# Design review: an antibody Fv against a Bradyrhizobium DUF2190 family protein

Target sequence: MQTYRHEGDTIDIVSPAGGTNRGLPVLIGALFGVAMNDSNPGDTVAIVREGVFADQPKAAGAAWVLGDPLYWDAAALNFTKTANGNIRVGLAGDAAQAGDVMGTVIIDRRVG

Starting Fv: VH: QVQLQESGPGLVKPSETLSLTCTVSGFSVTDDLLHWVRQAPGKGLEWLGVIETDGRTHYNTPFTSRLTISVDTSKNQFSLKLSSVTAADTAVYYCAREDPSNTLHWGQGTLVTVSS VL: EIVLTQSPDFQSVTPKEKVTITCRASQSVRFFFHWYQQKPDQSPKLLIKHIKFLESGIPSRFSGSGSGTDFTLTINSLEAEDAATYYCQQGFSSPRTFGQGTKLEIK

A model of the two together, with the target as the first chain:
Amino acid sequence: MQTYRHEGDTIDIVSPAGGTNRGLPVLIGALFGVAMNDSNPGDTVAIVREGVFADQPKAAGAAWVLGDPLYWDAAALNFTKTANGNIRVGLAGDAAQAGDVMGTVIIDRRVG
Amino acid sequence: QVQLQESGPGLVKPSETLSLTCTVSGFSVTDDLLHWVRQAPGKGLEWLGVIETDGRTHYNTPFTSRLTISVDTSKNQFSLKLSSVTAADTAVYYCAREDPSNTLHWGQGTLVTVSS
Amino acid sequence: EIVLTQSPDFQSVTPKEKVTITCRASQSVRFFFHWYQQKPDQSPKLLIKHIKFLESGIPSRFSGSGSGTDFTLTINSLEAEDAATYYCQQGFSSPRTFGQGTKLEIK
Repeated sequence: MQTYRHEGDTIDIVSPAGGTNRGLPVLIGALFGVAMNDSNPGDTVAIVREGVFADQPKAAGAAWVLGDPLYWDAAALNFTKTANGNIRVGLAGDAAQAGDVMGTVIIDRRVG
Repeated sequence: QVQLQESGPGLVKPSETLSLTCTVSGFSVTDDLLHWVRQAPGKGLEWLGVIETDGRTHYNTPFTSRLTISVDTSKNQFSLKLSSVTAADTAVYYCAREDPSNTLHWGQGTLVTVSS
Repeated sequence: EIVLTQSPDFQSVTPKEKVTITCRASQSVRFFFHWYQQKPDQSPKLLIKHIKFLESGIPSRFSGSGSGTDFTLTINSLEAEDAATYYCQQGFSSPRTFGQGTKLEIK
């Protein structure tokens, strides 16, 4: 098969402005994933486009229940239940209290 | 425009209760986490506590027996009460809103002096 | 409680010089680390959120770096208006904590 490269659940990208942090999200256009390493802008870094991720940044003020739809707020750099102009990226993978700053996220690989 | 403004007496006698109100505009007191922070003259910032959107409170350990933070939704205000004050409680008191990005947006601050 | 320790406490600096302020956390605060500037008789003002991201309207001579427990604020060509006290802050856990502050003065 001439055009097949590899499975697309992990891909290499050029690290964006601001770089990347291991275990935290990266958004490039509609491409969303969790960075496998810290990186500086211009480095090659791998991102994981799907999976269950603990200790992800959570917007304060709203509690989560398992299965709540989650969006990435690129301005706040965290996951939120607020859809308003944010990219839908997954589901709450566990409950979280309103004041928690972290939560578990189920990220599903999606093409725009 | 989001704004926070502290108000209350500038002078409180020792052993009495310090009571301050923060009036907010541009958002509802039920939307965000609401904090109190103080700064003694010439000193650093000291976090006092937070009230969460569901009314739960978390207080800094030295203040757990003296501090009360509450919300008045009808006036769009939240308040601080600190009982049994001493001269050590003289400070500028700030109210602050924690936005969804985990950062604080501060009021102007109000000086409270504890003196006989 | 997470203790944040800044260094130095005080620095007298000449305009146009590079200034570096460090902050060390007693345990990891992950991404939940911010820098505030406080000028005399003013409220603190957010400079940098989440270690390295400049708040809107903050001059590019300010930058932040670090990870986990060790963080640095850099002013890359100091201006007179940068004379202020700088605080690091962690938003990771209760109680929220601040560094003790670093006061910068102009020589």

The site on this DUF2190 protein consisted mostly of loops. The starting heavy chain (HC) met target Ala60, Gly61, Ala76, Asn78, Gln97 and Gly99. The light chain (LC) laid aromatic side chains over a hydrophobic surface formed by target Leu24, Pro57, Leu77, Val101 and Met102.

All structures and binding effects described here were computed, not measured in a laboratory. Binder residues carry an HC or LC label and are numbered sequentially along each chain, not by an antibody scheme. Each round was compared with the parent sequence, the best design up to that point.

## CDR-H2 and the neighbouring loops

Round 1 combined HC Thr53Val with LC Ile51Val. The threonine, in CDR-H2, had rested against target Gly61 and hydrogen-bonded to its backbone, while the isoleucine, in CDR-L2, had no consistent target contact. Placed in the parent sequence, the pair seemed strongly unfavorable to predicted binding. The complex could not be modelled reliably. Valine resembles threonine in shape but lacks its hydroxyl, so the hydrogen bond was one suspect.

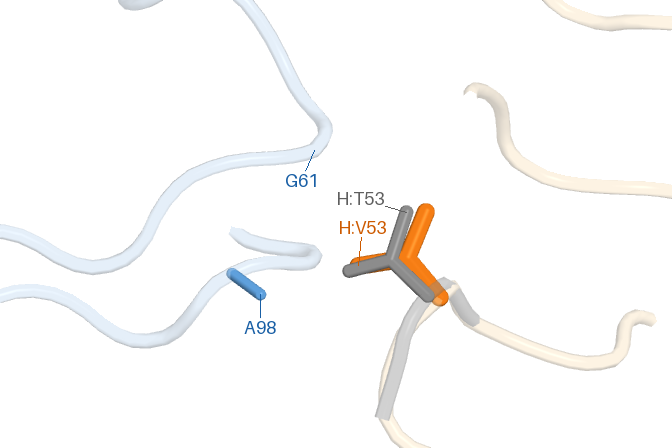
HC Thr53Val beside target Gly61 and Ala98, with the old side chain gray, the new one orange and target residues blue. In every panel, a dashed line is a polar contact in that particular model; the text goes by what most predictions agree on, which may be fewer bonds.

Round 2 paired HC Pro100Asn with LC Phe32Ile. The backbone of the CDR-H3 proline had hydrogen-bonded to target Asn78, and the CDR-L1 phenylalanine had covered target Pro57, Val101 and Met102. According to the prediction, the swaps made the binder worse at holding the target. Its placement was uncertain, but a looser loop or the loss of a broad ring could have contributed.

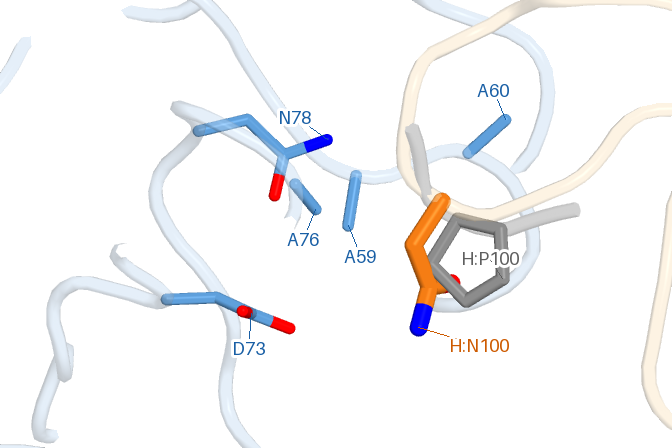
HC Pro100Asn near target Ala59, Ala60, Ala76 and Asn78.

Round 3 tested HC Thr53Val alone, at the contact with target Gly61. The predicted call was a large reduction in binding. No dependable structure emerged, but this swap needed no partner to do harm, plausibly because a methyl group cannot replace a hydroxyl facing polar backbone.

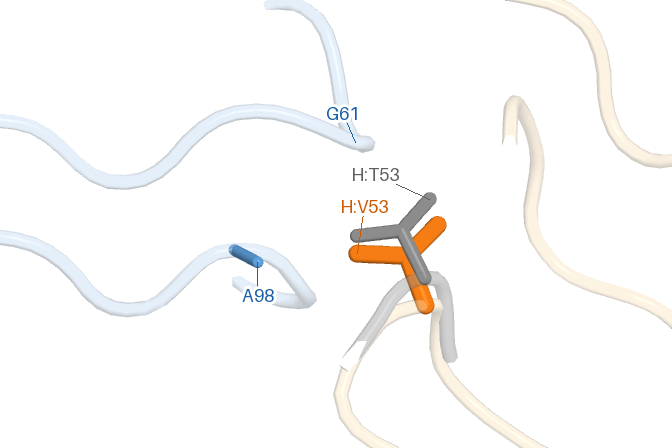
HC Thr53Val with target Gly61 and Ala98.

Round 4 introduced HC Thr53Gly, again opposite target Gly61, and HC Ser101Tyr, where the CDR-H3 serine had lain against target Ala76. Binding was expected to be far weaker than the parent sequence's. The model settled on no clear arrangement. Glycine also lacks the hydroxyl, and tyrosine may have been too large for the serine's place.

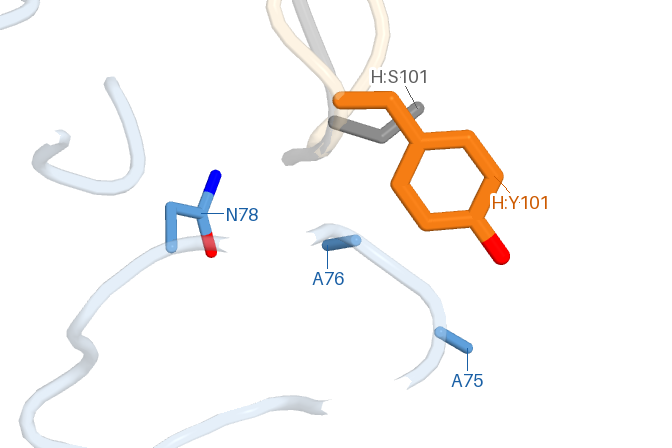
HC Ser101Tyr beside target Ala75, Ala76 and Asn78.

Round 5 made HC Glu52Tyr and LC Phe31Lys. The CDR-H2 glutamate had contacted target Gly99, and the CDR-L1 phenylalanine target Leu24 and Leu77. Under these swaps, predicted affinity moved downward. The new contacts could not be trusted, though a charge beside leucines or a bulky ring against the target loop might each have carried a cost. The starting design remained the parent sequence.

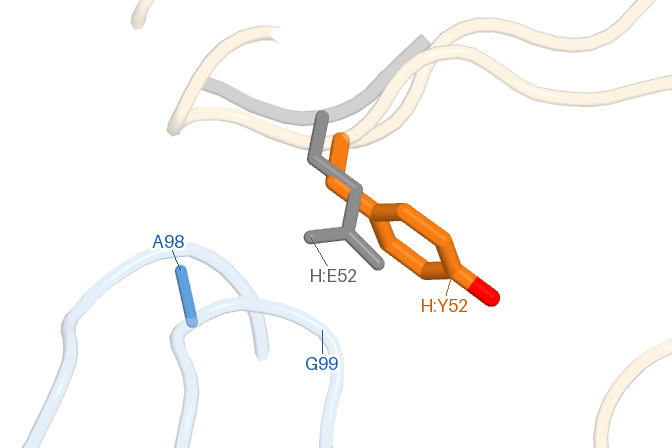
HC Glu52Tyr laid onto the parent sequence's pose, near target Ala98 and Gly99.

## CDR-H1, CDR-L1 and the target's exposed backbone

Round 6 combined HC Leu33Asn with LC Phe32Tyr. The CDR-H1 leucine had touched target Ala60, and the phenylalanine target Pro57, Val101 and Met102. For this variant, binding was expected to be stronger than the parent sequence's, and both swaps were carried forward.

HC Asn33 hydrogen-bonded to the backbone of target Ala98. LC Tyr32 did the same with target Val101 while staying against that residue and Met102. Target Ala60 gained packing from HC Glu98 and a backbone-to-backbone hydrogen bond with HC Pro100, whereas LC Arg30 lost its salt bridge to target Asp55. Neutral polar groups pairing with exposed backbone probably helped, but neither swap was tested alone.

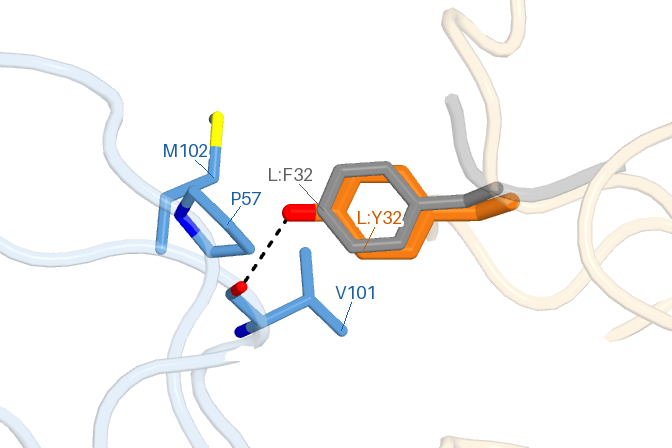
LC Phe32Tyr with target Pro57, Val101 and Met102.

Round 7 tried HC Asn33Lys and LC Phe31Gly. The asparagine had bonded to the backbone of target Ala98, and the phenylalanine had by then been lying on target Leu24 and Pro57. In the parent sequence, these swaps appeared highly unfavorable to computed binding. No binding mode stood out. Lysine may have been too long to mimic the amide, and glycine left no side chain to cover the hydrophobic patch.

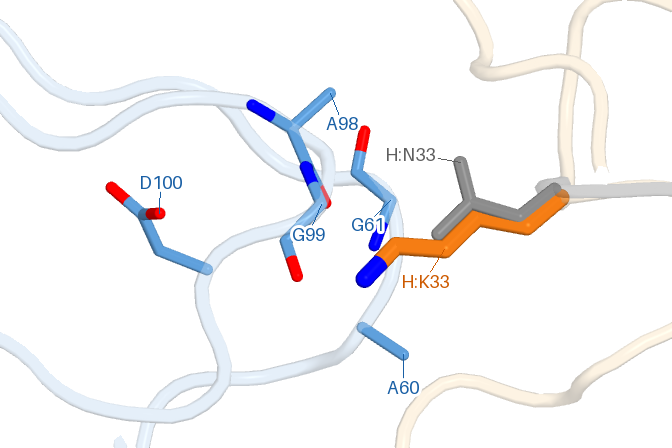
HC Asn33Lys laid onto the parent sequence's pose, among target Ala60, Gly61, Ala98, Gly99 and Asp100.

## The heavy-chain contacts around target Ala60 and Gly61

Round 8 placed HC Thr53Val in the updated parent sequence, where the threonine still touched and hydrogen-bonded to target Gly61. According to the prediction, the binder became worse at holding the target. Valine stayed against target Gly61 without the hydrogen bond, supporting the inference that the hydroxyl mattered. Elsewhere, LC Arg30 traded a backbone hydrogen bond with target Asp55 for a salt bridge, and LC Phe31 exchanged target Pro57 for Leu77.

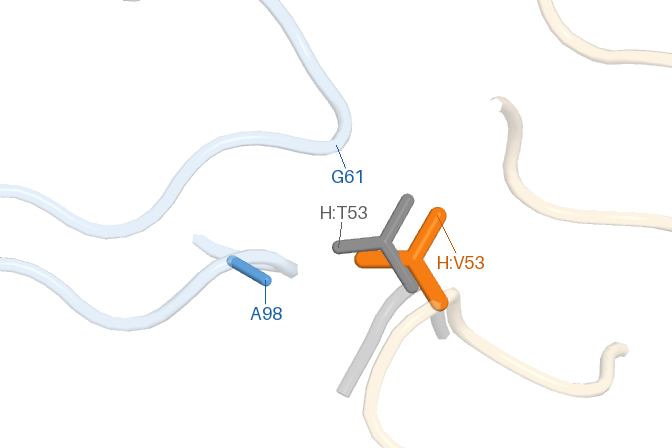
HC Thr53Val next to target Gly61 and Ala98.

Round 9 joined HC Arg56Asp with HC Pro100Tyr. The CDR-H2 arginine had leaned on target Gln97 and hydrogen-bonded to it, and the proline's backbone had bonded to target Ala60 and Asn78. The predicted call was sharply reduced binding, with no reliable geometry. Aspartate probably lacked the reach and brought negative charge toward target Asp100, while removing proline may have unsettled CDR-H3.

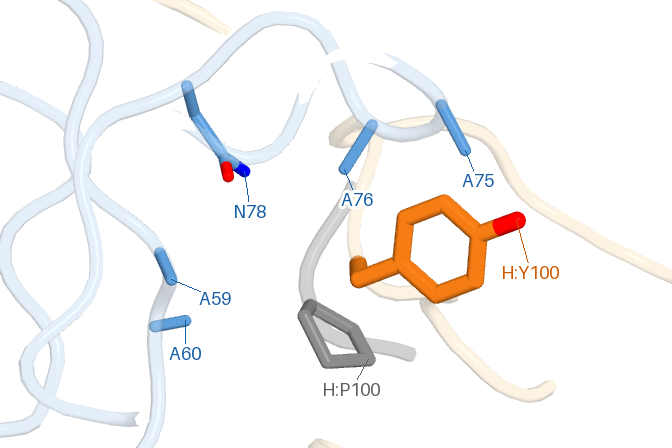
HC Pro100Tyr near target Ala59, Ala60, Ala75, Ala76 and Asn78.

## CDR-L1 and the hydrophobic surface

Round 10 made HC Asn33Glu and LC Tyr32Phe. The old residues had hydrogen-bonded to the backbone of target Ala98 and Val101 respectively, and the tyrosine ring had covered target Val101 and Met102. Under this pair, modelled affinity fell steeply, and the Fv could not be placed with confidence. Neither new side chain normally donates a hydrogen bond, and glutamate may also have been repelled by target Asp100.

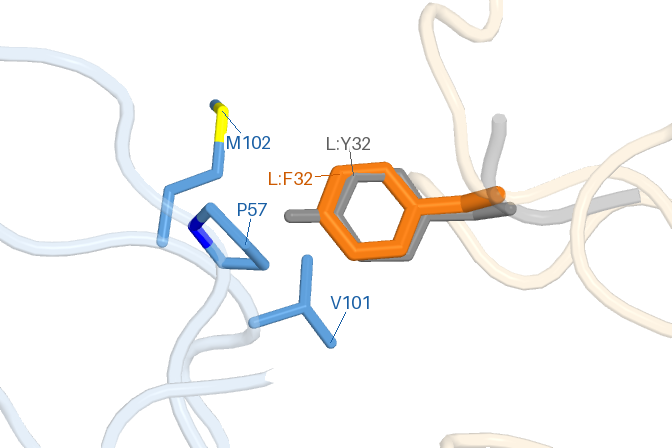
LC Tyr32Phe beside target Pro57, Val101 and Met102.

Round 11 combined LC Phe31Ala, at the contact with target Leu24 and Pro57, with LC Tyr32Phe, opposite target Val101 and Met102. Binding was expected to be about on par with the parent sequence's, and the swaps were not kept. The alanine only grazed target Leu24, while LC Phe32 covered target Pro57, Val101 and Met102. Unless the swaps offset each other, neither the LC Phe31 ring nor the tyrosine hydroxyl was essential. That pointed to HC position 33 in rounds 6, 7 and 10, without proving it responsible.

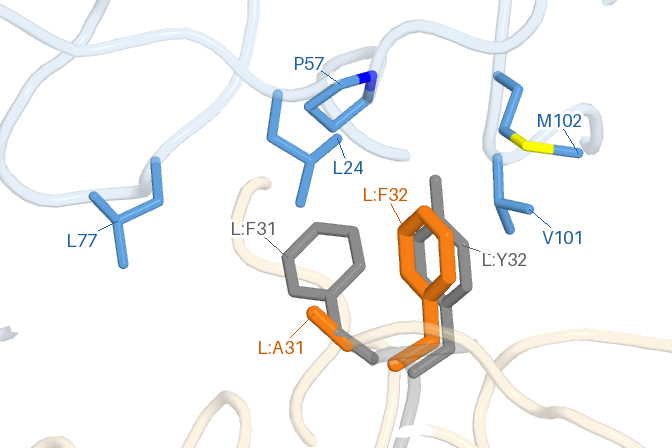
LC Tyr32Phe and LC Phe31Ala with target Leu24, Pro57, Leu77, Val101 and Met102.

## CDR-H3 and CDR-L3 around target Val101

Round 12 tested HC Glu98Leu, replacing a CDR-H3 glutamate that had rested on target Ala60. In the parent sequence, the swap seemed favorable to predicted binding, and it was retained.

The leucine merely brushed target Val101, and the Fv shifted. HC Asn33 gained packing and a hydrogen bond at the backbone of target Gly99, and HC Ser101 bonded to the backbone of target Ala76. The bonds from HC Thr53 to target Gly61 and from HC Pro100 to target Ala60 disappeared, as did LC Arg30's contact with target Met102. The benefit probably came from removing a poorly accommodated charge or reseating the loops, more than from the leucine's own contact.

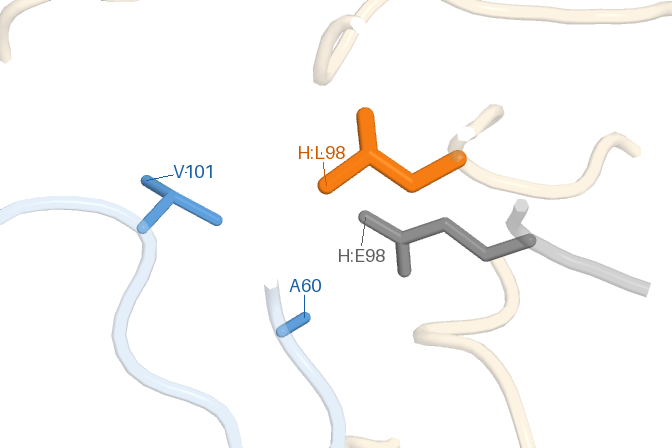
HC Glu98Leu with target Ala60 and Val101.

Round 13 changed CDR-L3 with LC Phe92Trp and LC Arg96Trp. The phenylalanine had sat on target Met102, and the arginine had scarcely reached target Val101. According to the prediction, the pair made the binder better at holding the target, and both were carried forward. LC Trp92 spanned target Asp55 and Met102, while LC Trp96 made no persistent target contact. The wider ring offered one explanation, but an indirect benefit from replacing the arginine could not be excluded.

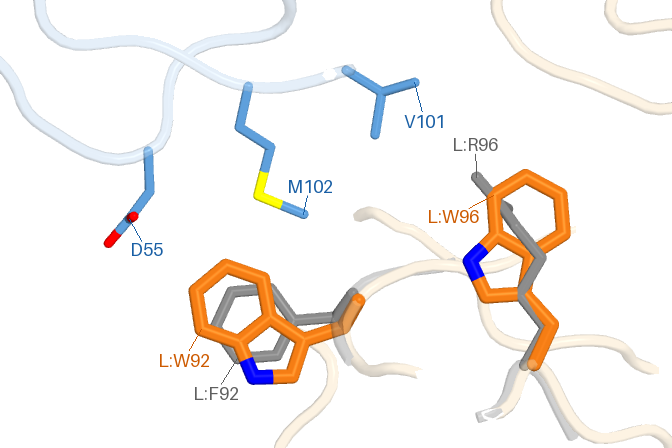
LC Phe92Trp and LC Arg96Trp with target Asp55, Val101 and Met102.

Round 14 examined HC Asn102Leu. This CDR-H3 asparagine had hydrogen-bonded to the backbone of target Lys58 and touched target Val101. The predicted call was a large loss of binding. Leucine lay against target Pro57 and Val101 but could not supply the hydrogen bond, and HC Ser101 lost its bond to target Ala76. Hydrophobic contact apparently did not repay the loss of polar partners for the target's backbone.

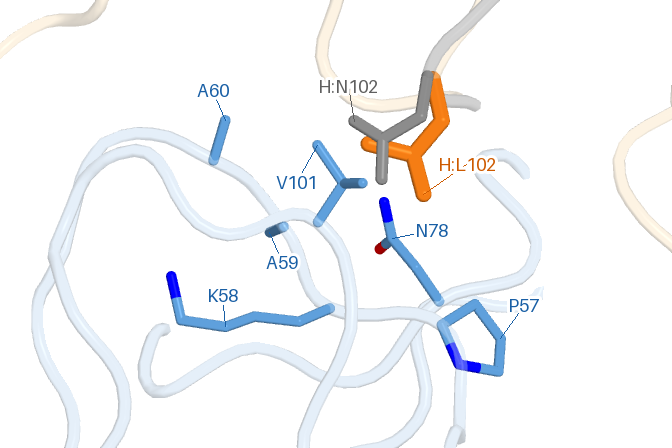
HC Asn102Leu among target Pro57, Lys58, Ala60, Asn78 and Val101.

## The CDR-H2 and CDR-L2 flanks

Round 15 paired HC Asp54Ser with LC Phe53Ile. The aspartate had skimmed target Gln97, Ala98 and Gly99, while the phenylalanine had covered target Gly18, Leu24 and Leu77. Under these swaps, computed affinity moved far downward. The serine kept only a faint contact with target Gln97, as did the isoleucine with target Leu77, and LC Phe31 came away from target Asn21. Lost aromatic coverage was a plausible cause, although the swaps were not separated.

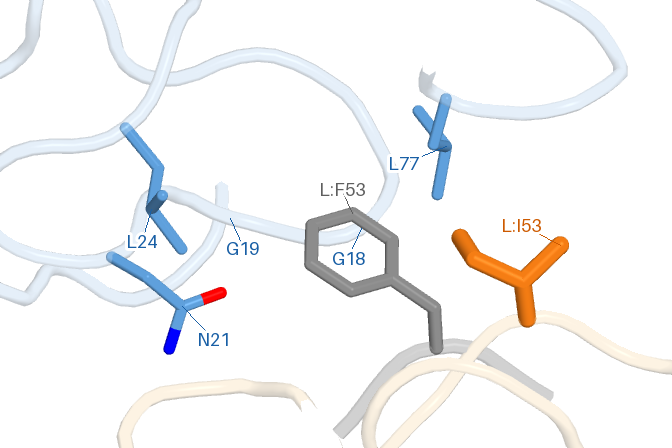
LC Phe53Ile near target Gly18, Asn21, Leu24 and Leu77.

## The whole interface

The best design came from round 13 and carried HC Leu33Asn, HC Glu98Leu, LC Phe32Tyr, LC Phe92Trp and LC Arg96Trp. It was predicted to bind far better than the start, with a confidently modelled interface.

Final Fv: VH: QVQLQESGPGLVKPSETLSLTCTVSGFSVTDDNLHWVRQAPGKGLEWLGVIETDGRTHYNTPFTSRLTISVDTSKNQFSLKLSSVTAADTAVYYCARLDPSNTLHWGQGTLVTVSS VL: EIVLTQSPDFQSVTPKEKVTITCRASQSVRFYFHWYQQKPDQSPKLLIKHIKFLESGIPSRFSGSGSGTDFTLTINSLEAEDAATYYCQQGWSSPWTFGQGTKLEIK

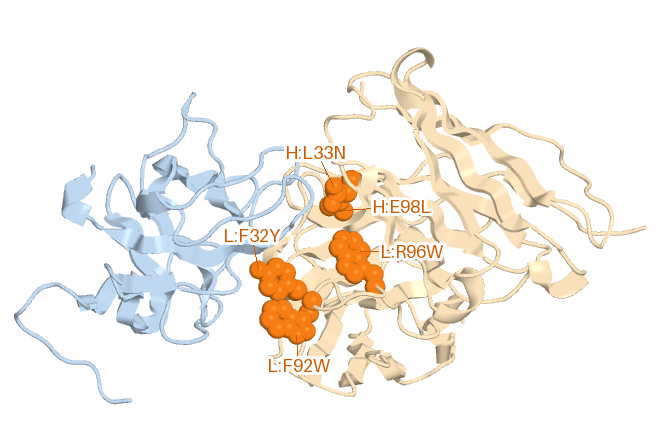
The final complex, with the target pale blue, the binder pale orange and side chains that differ from the start as orange spheres.

On the heavy chain, the predictions favored compact, neutral hydrogen-bonding side chains facing target backbone. In the final model, HC Asn33 and HC Thr53 bonded to target Gly99, HC Ser101 to target Ala76, and HC Asn102 to target Lys58. HC Pro100 held target Asn78 through its backbone, and the long, positive HC Arg56 engaged target Gln97 and Asp100. Single swaps gave the firmest evidence, supporting HC Thr53, HC Asn102 and leucine over glutamate at HC position 98.

On the light chain, the predictions favored aromatic cover, with LC Phe53 over target Leu24 and Leu77, and LC Tyr32 and LC Trp92 at target Met102. In the final model, that tyrosine hydrogen-bonded to the backbone of target Asp55, whose side chain paired with LC Arg30. LC Phe31 appeared more negotiable.

The predictions argued most clearly against replacing HC Thr53 or HC Asn102 with hydrophobic lookalikes. On the weaker evidence of paired swaps, they also discouraged a charge at HC position 33, an acid at HC position 56, removal of HC Pro100, and isoleucine in place of the rings at LC positions 32 and 53.